Changing a nanobody against a Tolumonas DUF2835 family protein

The target is a DUF2835 family protein from Tolumonas, possibly a single domain of it: MNVFMIYTFRIDISSDDVLKFYQGTLEAISVVSEQGARLQFPFYHLRPFISKIGIKGRFRMVIDTDNRISVIEQIS

The starting nanobody, numbered sequentially along its chain: QVQLVESGGGLVRTGGSLRLSCAASGSISSDALMKWYRQAPGLQREWIATITSEGLILYASSVEGRFTGSRENEETVYLYLNNLEPEDTAVYYCEVRMPRTRRSYWGQGTQVTVSS

Predicted structure:
């Protein structure tokens, strides 16, 4: 039984696509993790990482023992 | 006591789409996981997707983006099946898992049949 799960993935979202999330046109992000799993999660988890060019980088997601997203952090 | 009822199955042609529903009744915790599985005749039950209470969805690689989950509320989730193929023919099951108590509850399943 897993105590927690760790996924890593890359995000490359343009500033135009970030606007679509603010406008409510898109509410969720879909990625394929480096572990091979397809993930979908609410965009608001990426809000801290928005920049002038959108969102670009490599991220780590940790899912805790209560199956909640414990942290999403940019690692590169 | 939790009861789960799946619905939305049926007969569709190859390339067709269906929306499966799973409705829970009874006390489920706010952190409950709702999961989709399927079981084809003579095969073991196969995990398809996990939908968490906060909107994280994990998918099996076997469905390759053709299936999309969603959660309407704490008691109801959907599974959208797109571009169906005969190999998707199976009984589709919903499970709710309470992480804290480690209890699981299952529905009766809904049959999906894909004809050529």
């Amino acid at each position: 039984m897993n105590v927690f799960m760790i996924y890593t993935f890359r995000i490359d979202i343009s500033s135009d696509d970030v606007l679509k999330f603010y406008q409510g046109t898109l509410e969720a992000i879909s990625v394929v993790s480096e572990q091979g799993a397809r993930l979908q999660f609410p965009f608001y988890h990426l809000r801290p990482f928005i920049s002038k060019i959108g969102i670009k980088g490599r991220f780590r997601m940790v899912i805790d023992t209560d199956n909640r997203i414990s942290v999403i952090e940019q690692i590169s | 006591q939790v009861q789960l009822v799946e619905s939305g199955g049926g007969l569709v042609r190859t390339g067709g789409s269906l929306r499966l529903s799973c409705a829970a009744s009874g006390s489920i915790s706010s952190d409950a996981l709702m999961k989709w599985y399927r079981q084809a005749p003579g095969l073991q039950r196969e995990w398809i997707a996990t939908i968490t209470s906060e909107g994280l969805i994990l998918y099996a690689s076997s469905v390759e983006g053709r299936f999309t989950g969603s959660r309407e509320n704490e008691e109801t989730v959907y599974l959208y099946l797109n571009n169906l193929e005969p190999e998707d023919t199976a009984v589709y099951y919903c499970e709710v898992r309470m992480p804290r108590t480690r209890r699981s509850y299952w529905g009766q399943g809904t049959q999906v049949t894909v004809s050529s």

All structures and outcomes here are predictions from a structural model, plausible but never measured.

Should I57T, in the binder's CDR2, be avoided? Prediction: yes, binding drops sharply. Ile57 pairs its backbone with that of the target's Gln40 and rests against the same residue. With threonine, the model cannot place the binder reliably. Threonine offers the same backbone groups, so the loss probably comes from its smaller, more polar side chain.

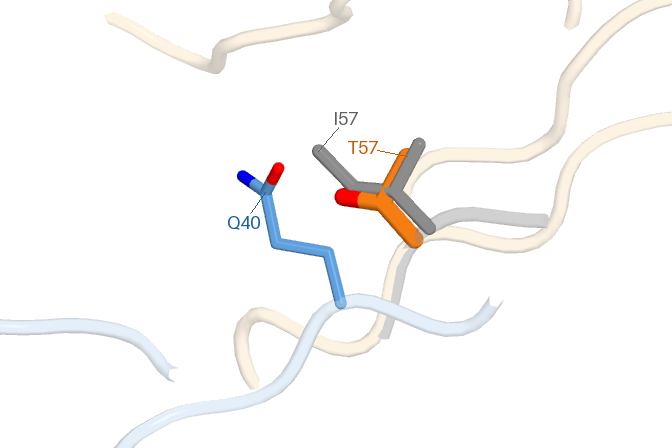
I57T beside the target's Gln40, with the old side chain gray, the new one orange and target residues blue. These views use one predicted model apiece and draw its polar contacts as dashes; some don't hold up in repeat predictions, and the text doesn't count them.

With R102S in CDR3, would the binder hold the target more firmly? Prediction: no, far less firmly. Arg102 has no consistent contact with the target, yet serine leaves the binder without a dependable pose. The contacts do not explain this, and the starting design remains the running best.

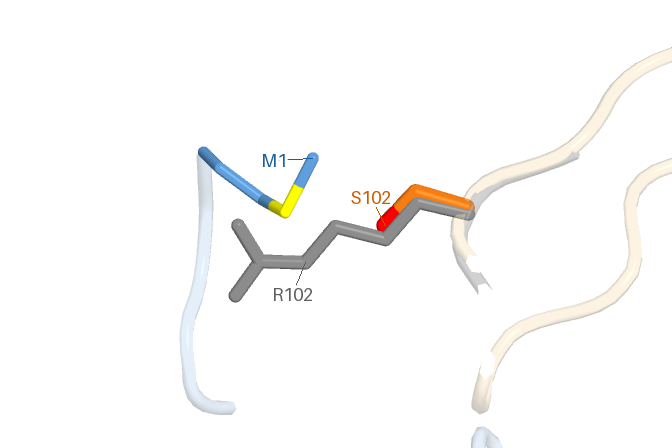
R102S near the target's Met1, with the variant laid onto the earlier design's pose.

Is T52N, in CDR2, beneficial, detrimental or neutral? Prediction: beneficial. Thr52 only grazes the target's Asn67, whereas asparagine settles against it and hydrogen-bonds to its backbone. The binder's Glu54 also gains a salt bridge to the target's Arg68. The amide seems to reach a loop backbone that threonine cannot. T52N enters the running best.

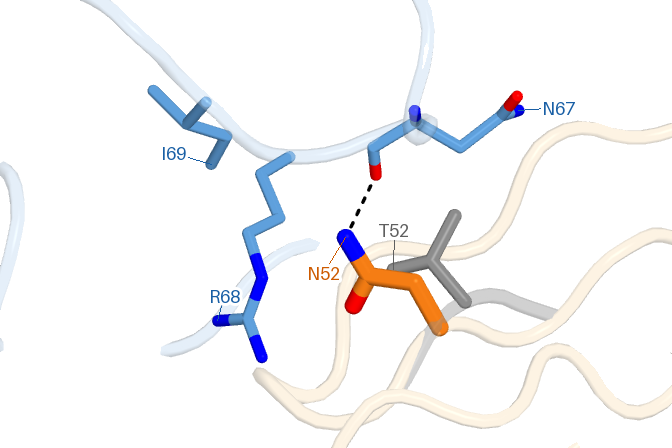
T52N with the target's Asn67, Arg68 and Ile69.

Should the pair L33M and L56F be avoided? Prediction: not necessarily; it is neutral. In CDR1, Leu33 touches the target's Asn67, while methionine touches Asp66 instead. In CDR2, Leu56 lies against the target's Ile63 and Ile69, and phenylalanine extends that reach to Leu39, Met61 and Asn67. However, the binder's Leu58 loses the target's Leu39, so gains and losses may cancel. Neither change is kept.

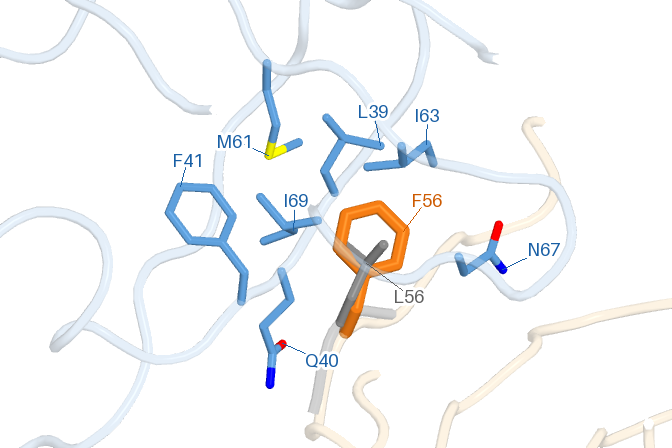
L56F among the target's Leu39, Gln40, Phe41, Met61, Ile63, Asn67 and Ile69.

Would L58V, in CDR2, give a firmer hold? Prediction: no, about as firm as before. Leu58 meets the target's Tyr7 and Leu39, and the shorter valine reaches only Leu39. The binder's Glu54 loses its salt bridge to the target's Arg68, and the binder's Arg100 comes near that like charge. These apparent drawbacks have little net effect, but the running best keeps leucine.

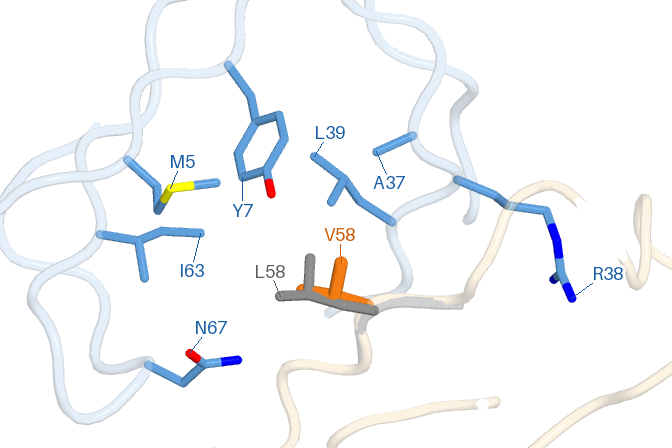
L58V with nearby target residues, including Tyr7 and Leu39.

Which label fits L33D together with G55Y: beneficial, detrimental or neutral? Prediction: detrimental. Aspartate replaces Leu33's packing against the target's Asn67 with a hydrogen bond. In CDR2, Gly55 skims the target's Gln40, Phe41 and Pro42, while tyrosine leans on Pro42, and the pose shifts. The ring may crowd this spot, or aspartate may sit poorly near the target's acidic Asp66. This step cannot separate them, and both are dropped.

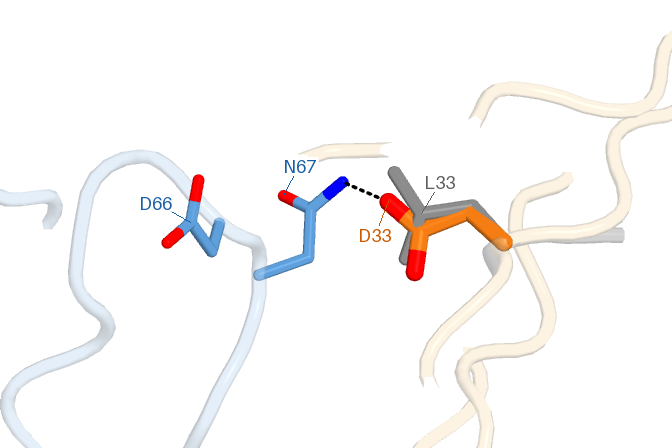
L33D beside the target's Asp66 and Asn67.

Is D31Q, in CDR1, a change to avoid? Prediction: not necessarily; binding stays about level. Aspartate and glutamine alike only brush the target's Arg68, which suggests that the negative charge contributes little from here. The running best retains Asp31.

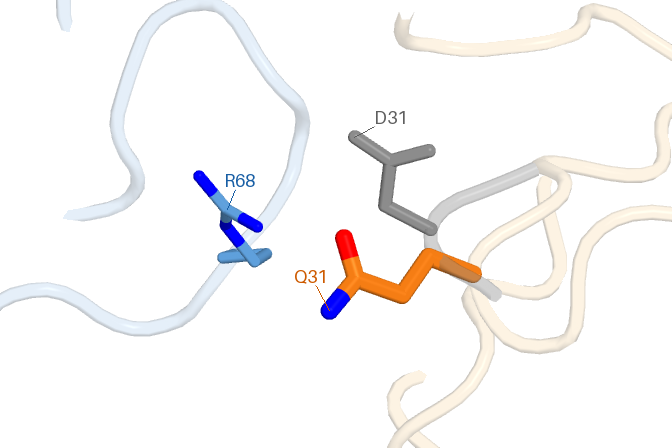
D31Q near the target's Arg68.

With L58I, would the binder grip more firmly? Prediction: yes, more firmly. Isoleucine touches the target's Tyr7 and Leu39, just as leucine does, so the contacts alone do not explain the gain. Branching next to the backbone suits an extended strand, and unlike the similarly branched valine, isoleucine still reaches Tyr7. That combination may be the advantage. L58I is carried forward.

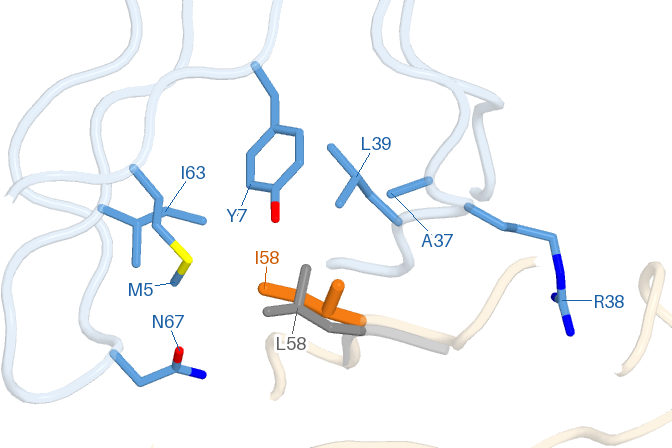
L58I with surrounding target residues, including Tyr7 and Leu39.

How should Y59S, in CDR2, be labelled: beneficial, detrimental or neutral? Prediction: beneficial. Tyr59 pairs its backbone with the target's Arg38, lies against that residue and hydrogen-bonds to Gln40. Serine keeps only the backbone pairing. In the binder's framework, Phe67 loses its backbone hydrogen bond to the target's Arg38, while Ser61 gains contact with the target's Gly36. Removing the ring perhaps lets the chains settle together more comfortably. Y59S joins the running best.

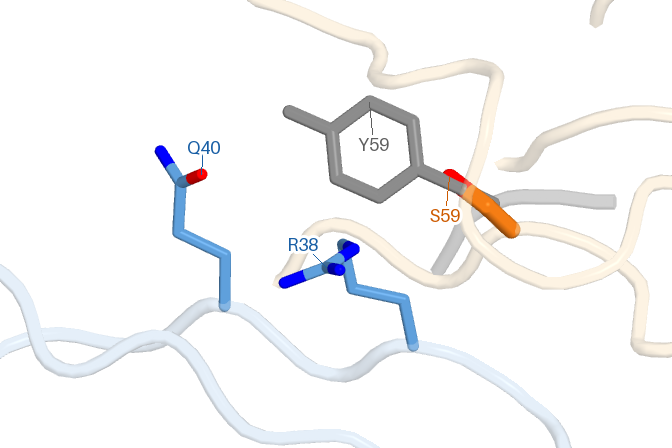
Y59S beside the target's Arg38 and Gln40.

Should L56R be avoided? Prediction: yes, binding falls steeply. In the running best, Leu56 nestles against the target's Met61, Ile63 and Ile69. With arginine, no trustworthy pose emerges. A charged group is costly to bury among such oily side chains, which likely explains the result. Leucine stays.

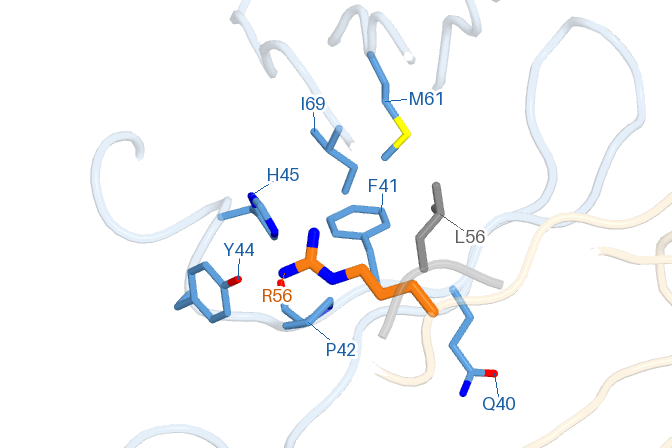
L56R near target residues including Phe41, Met61 and Ile69, with the variant laid onto the earlier design's pose.

Would N52Y with S59R tighten the binder's hold? Prediction: no, it loosens greatly. The binder adopts a different pose. Where Asn52 bonds to the backbone of the target's Asn67, tyrosine instead touches Ile13 and hydrogen-bonds to Asp17 and the Ser14 backbone. Where Ser59 pairs with the target's Arg38, arginine pairs with the backbone of Glu27 and Ala28 and bonds to Gln40. Either large side chain could be incompatible with the original site, and neither is kept.

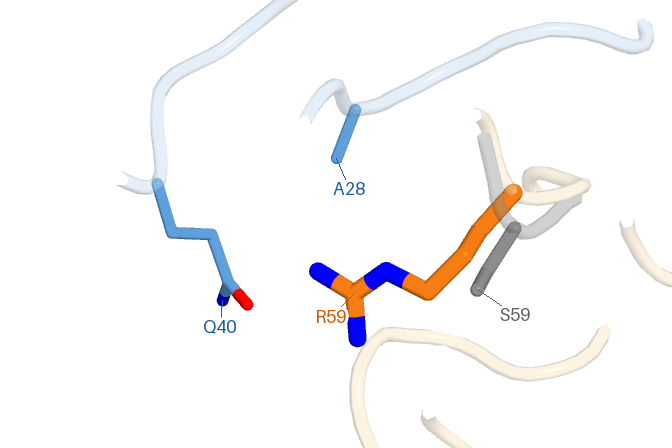
S59R with the target's Ala28 and Gln40, the old binder laid onto the new pose.

Is the combination of N52Q and L56F beneficial, detrimental or neutral? Prediction: strongly detrimental. Glutamine preserves Asn52's bond to the target's Asn67 backbone and also touches Arg68. Phenylalanine keeps Leu56's contacts with the target's Met61 and Ile69 but trades Ile63 for Phe41. The binder's Ser59, Gly65 and Thr68 gain hydrogen bonds to the target's Arg38, Gly36 and Gln40, respectively. However, the binder's Leu33 loses the target's Asn67, and its Glu54 loses both packing and salt bridge with Arg68.

The added bulk may pry the binder away from that target loop. Phe56 is tolerated alongside Met33 earlier, which casts suspicion on glutamine without isolating it. The running best is unchanged.

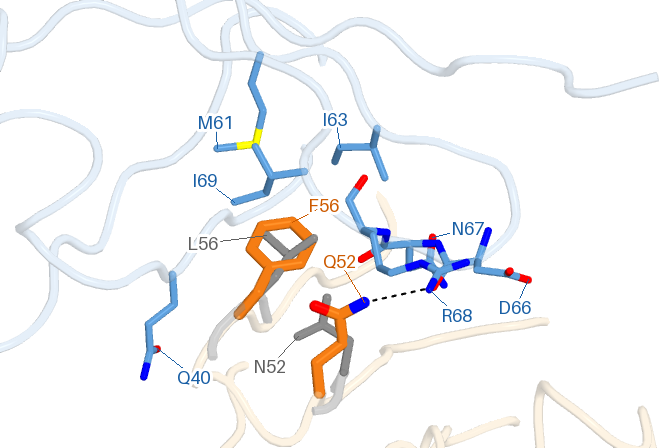
L56F and N52Q with target residues including Met61, Ile63, Asn67, Arg68 and Ile69.

Should M34F with P99Y be avoided? Prediction: no, the pair boosts binding. At position 34 in CDR1, neither side chain makes lasting contact with the target. In CDR3, Pro99 scarcely reaches the target's Asp66, whereas tyrosine lies against both Asp66 and Arg68. A broad ring with a polar tip suits such a charged surface, though Phe34 might also help from within the binder. Credit belongs to the pair, and both are carried forward.

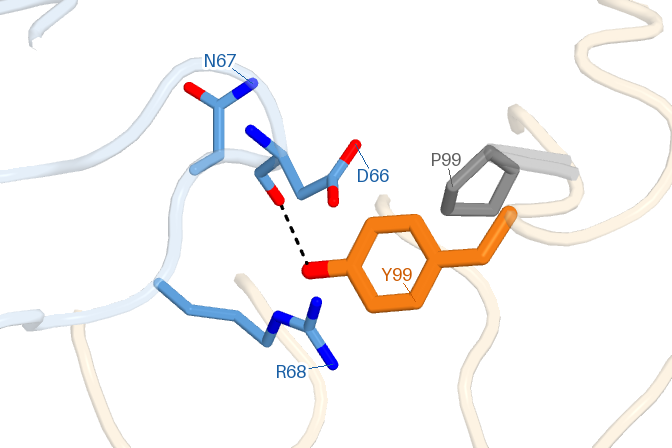
P99Y beside the target's Asp66, Asn67 and Arg68.

With S59A, would the hold be firmer? Prediction: no, much the same. Alanine maintains serine's backbone pairing with the target's Arg38. The hydroxyl therefore seems dispensable, and small size is probably what matters. The running best keeps Ser59.

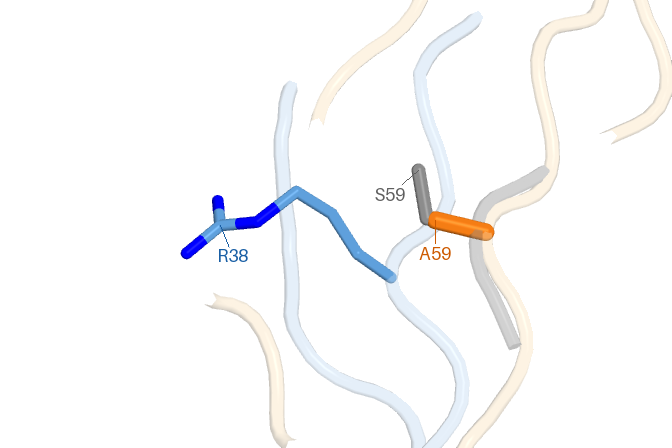
S59A beside the target's Arg38.

Which label suits I58V with S59Y: beneficial, detrimental or neutral? Prediction: detrimental, by a wide margin. Valine keeps the target's Leu39 but gives up Ile58's contact with Tyr7. Tyrosine retains the backbone pairing and restores its side-chain contacts with the target's Arg38 and Gln40. Meanwhile, the binder's Ser61 loses the target's Gly36, and its Tyr99 loses Arg68. Earlier steps favor isoleucine and serine here, so both changes probably contribute. Neither is adopted.

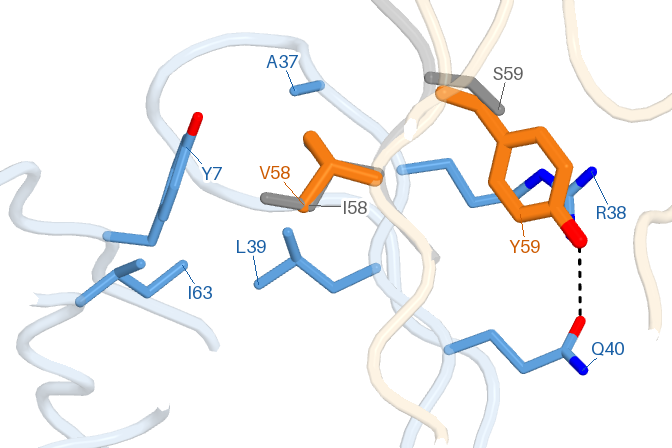
I58V and S59Y with target residues including Tyr7, Arg38, Leu39 and Gln40.

Now that the running best carries Phe34 and Tyr99, should N52Y with S59R be avoided? Prediction: yes, binding again drops sharply. The binder moves to another pose, with position 52 exchanging the target's Asn67 for a hydrogen bond to Asp17, and position 59 exchanging Arg38 for backbone pairing with Glu27 and Ala28. The added aromatic residues evidently cannot preserve the original arrangement, and the pair is discarded.

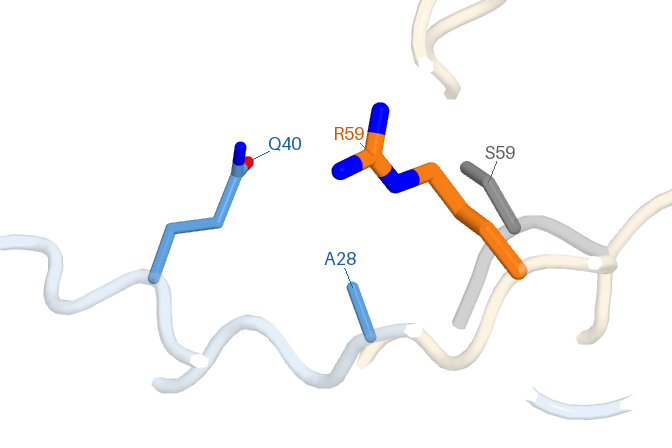
S59R near the target's Ala28 and Gln40, with the old binder laid onto the new pose.

Would G55V with L56G make the binder hold more firmly? Prediction: no, far less firmly. Gly55 lies lightly along the target's Gln40, Phe41 and Pro42, and Leu56 covers Met61, Ile63 and Ile69. After the changes, the model finds no convincing placement. Glycine removes the hydrophobic side chain at 56, and valine may strain the turn at 55; either could be responsible. Both are left out.

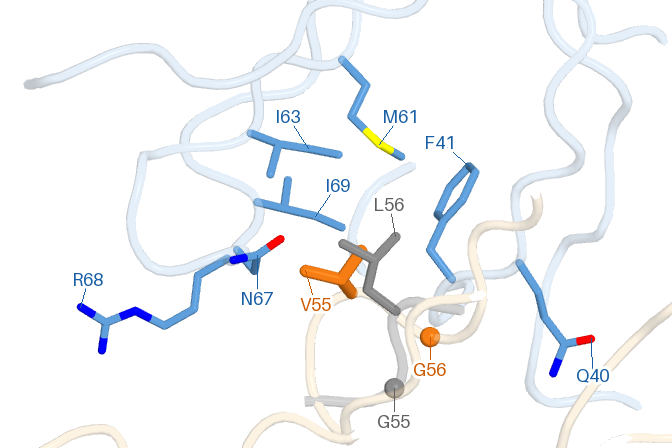
G55V and L56G near target residues including Phe41, Met61, Ile63 and Ile69, with the variant laid onto the earlier design's pose.

The best design overall carries M34F, T52N, L58I, Y59S and P99Y. It is predicted to bind far better than the start, with a confidently modelled interface.

Its sequence: QVQLVESGGGLVRTGGSLRLSCAASGSISSDALFKWYRQAPGLQREWIATINSEGLIISASSVEGRFTGSRENEETVYLYLNNLEPEDTAVYYCEVRMYRTRRSYWGQGTQVTVSS

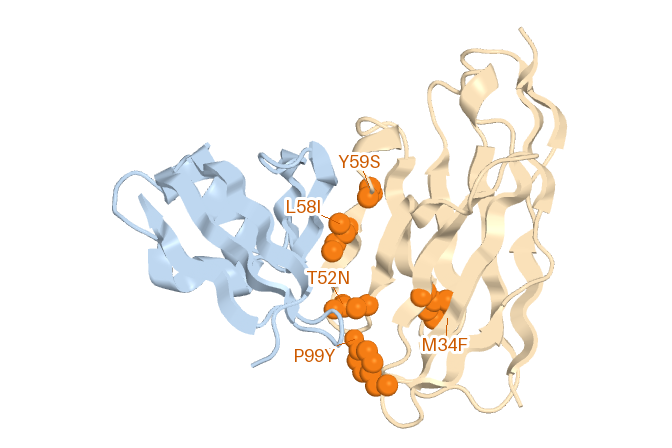
The whole final complex, with the target pale blue, the binder pale orange and side chains that differ from the start as orange spheres.

What does this target want from a binder? The predictions favor a CDR2 that runs along the target's strand, with binder positions 57 and 59 pairing backbone to backbone with Gln40 and Arg38. They favor isoleucine at 57, isoleucine at 58 against the target's Tyr7 and Leu39, and a small serine or alanine at 59, with the binder's Ser61 meeting the target's Gly36. Position 56 needs a hydrophobic side chain such as leucine for the target's Met61, Ile63 and Ile69.

At the target's loop, the predictions favor Asn52 bonding to the Asn67 backbone, with the binder's Leu33 and Thr50 alongside and its Glu54 against Arg68. Tyr99, tested only together with Phe34, covers the target's Asp66 and Arg68.

They disfavor arginine at binder position 56, threonine at 57, tyrosine at 59 and, for unexplained reasons, serine in place of Arg102. Replacing Asn52 with something larger, replacing Gly55, or putting glycine at 56 also looks risky, although these fare poorly only in paired changes.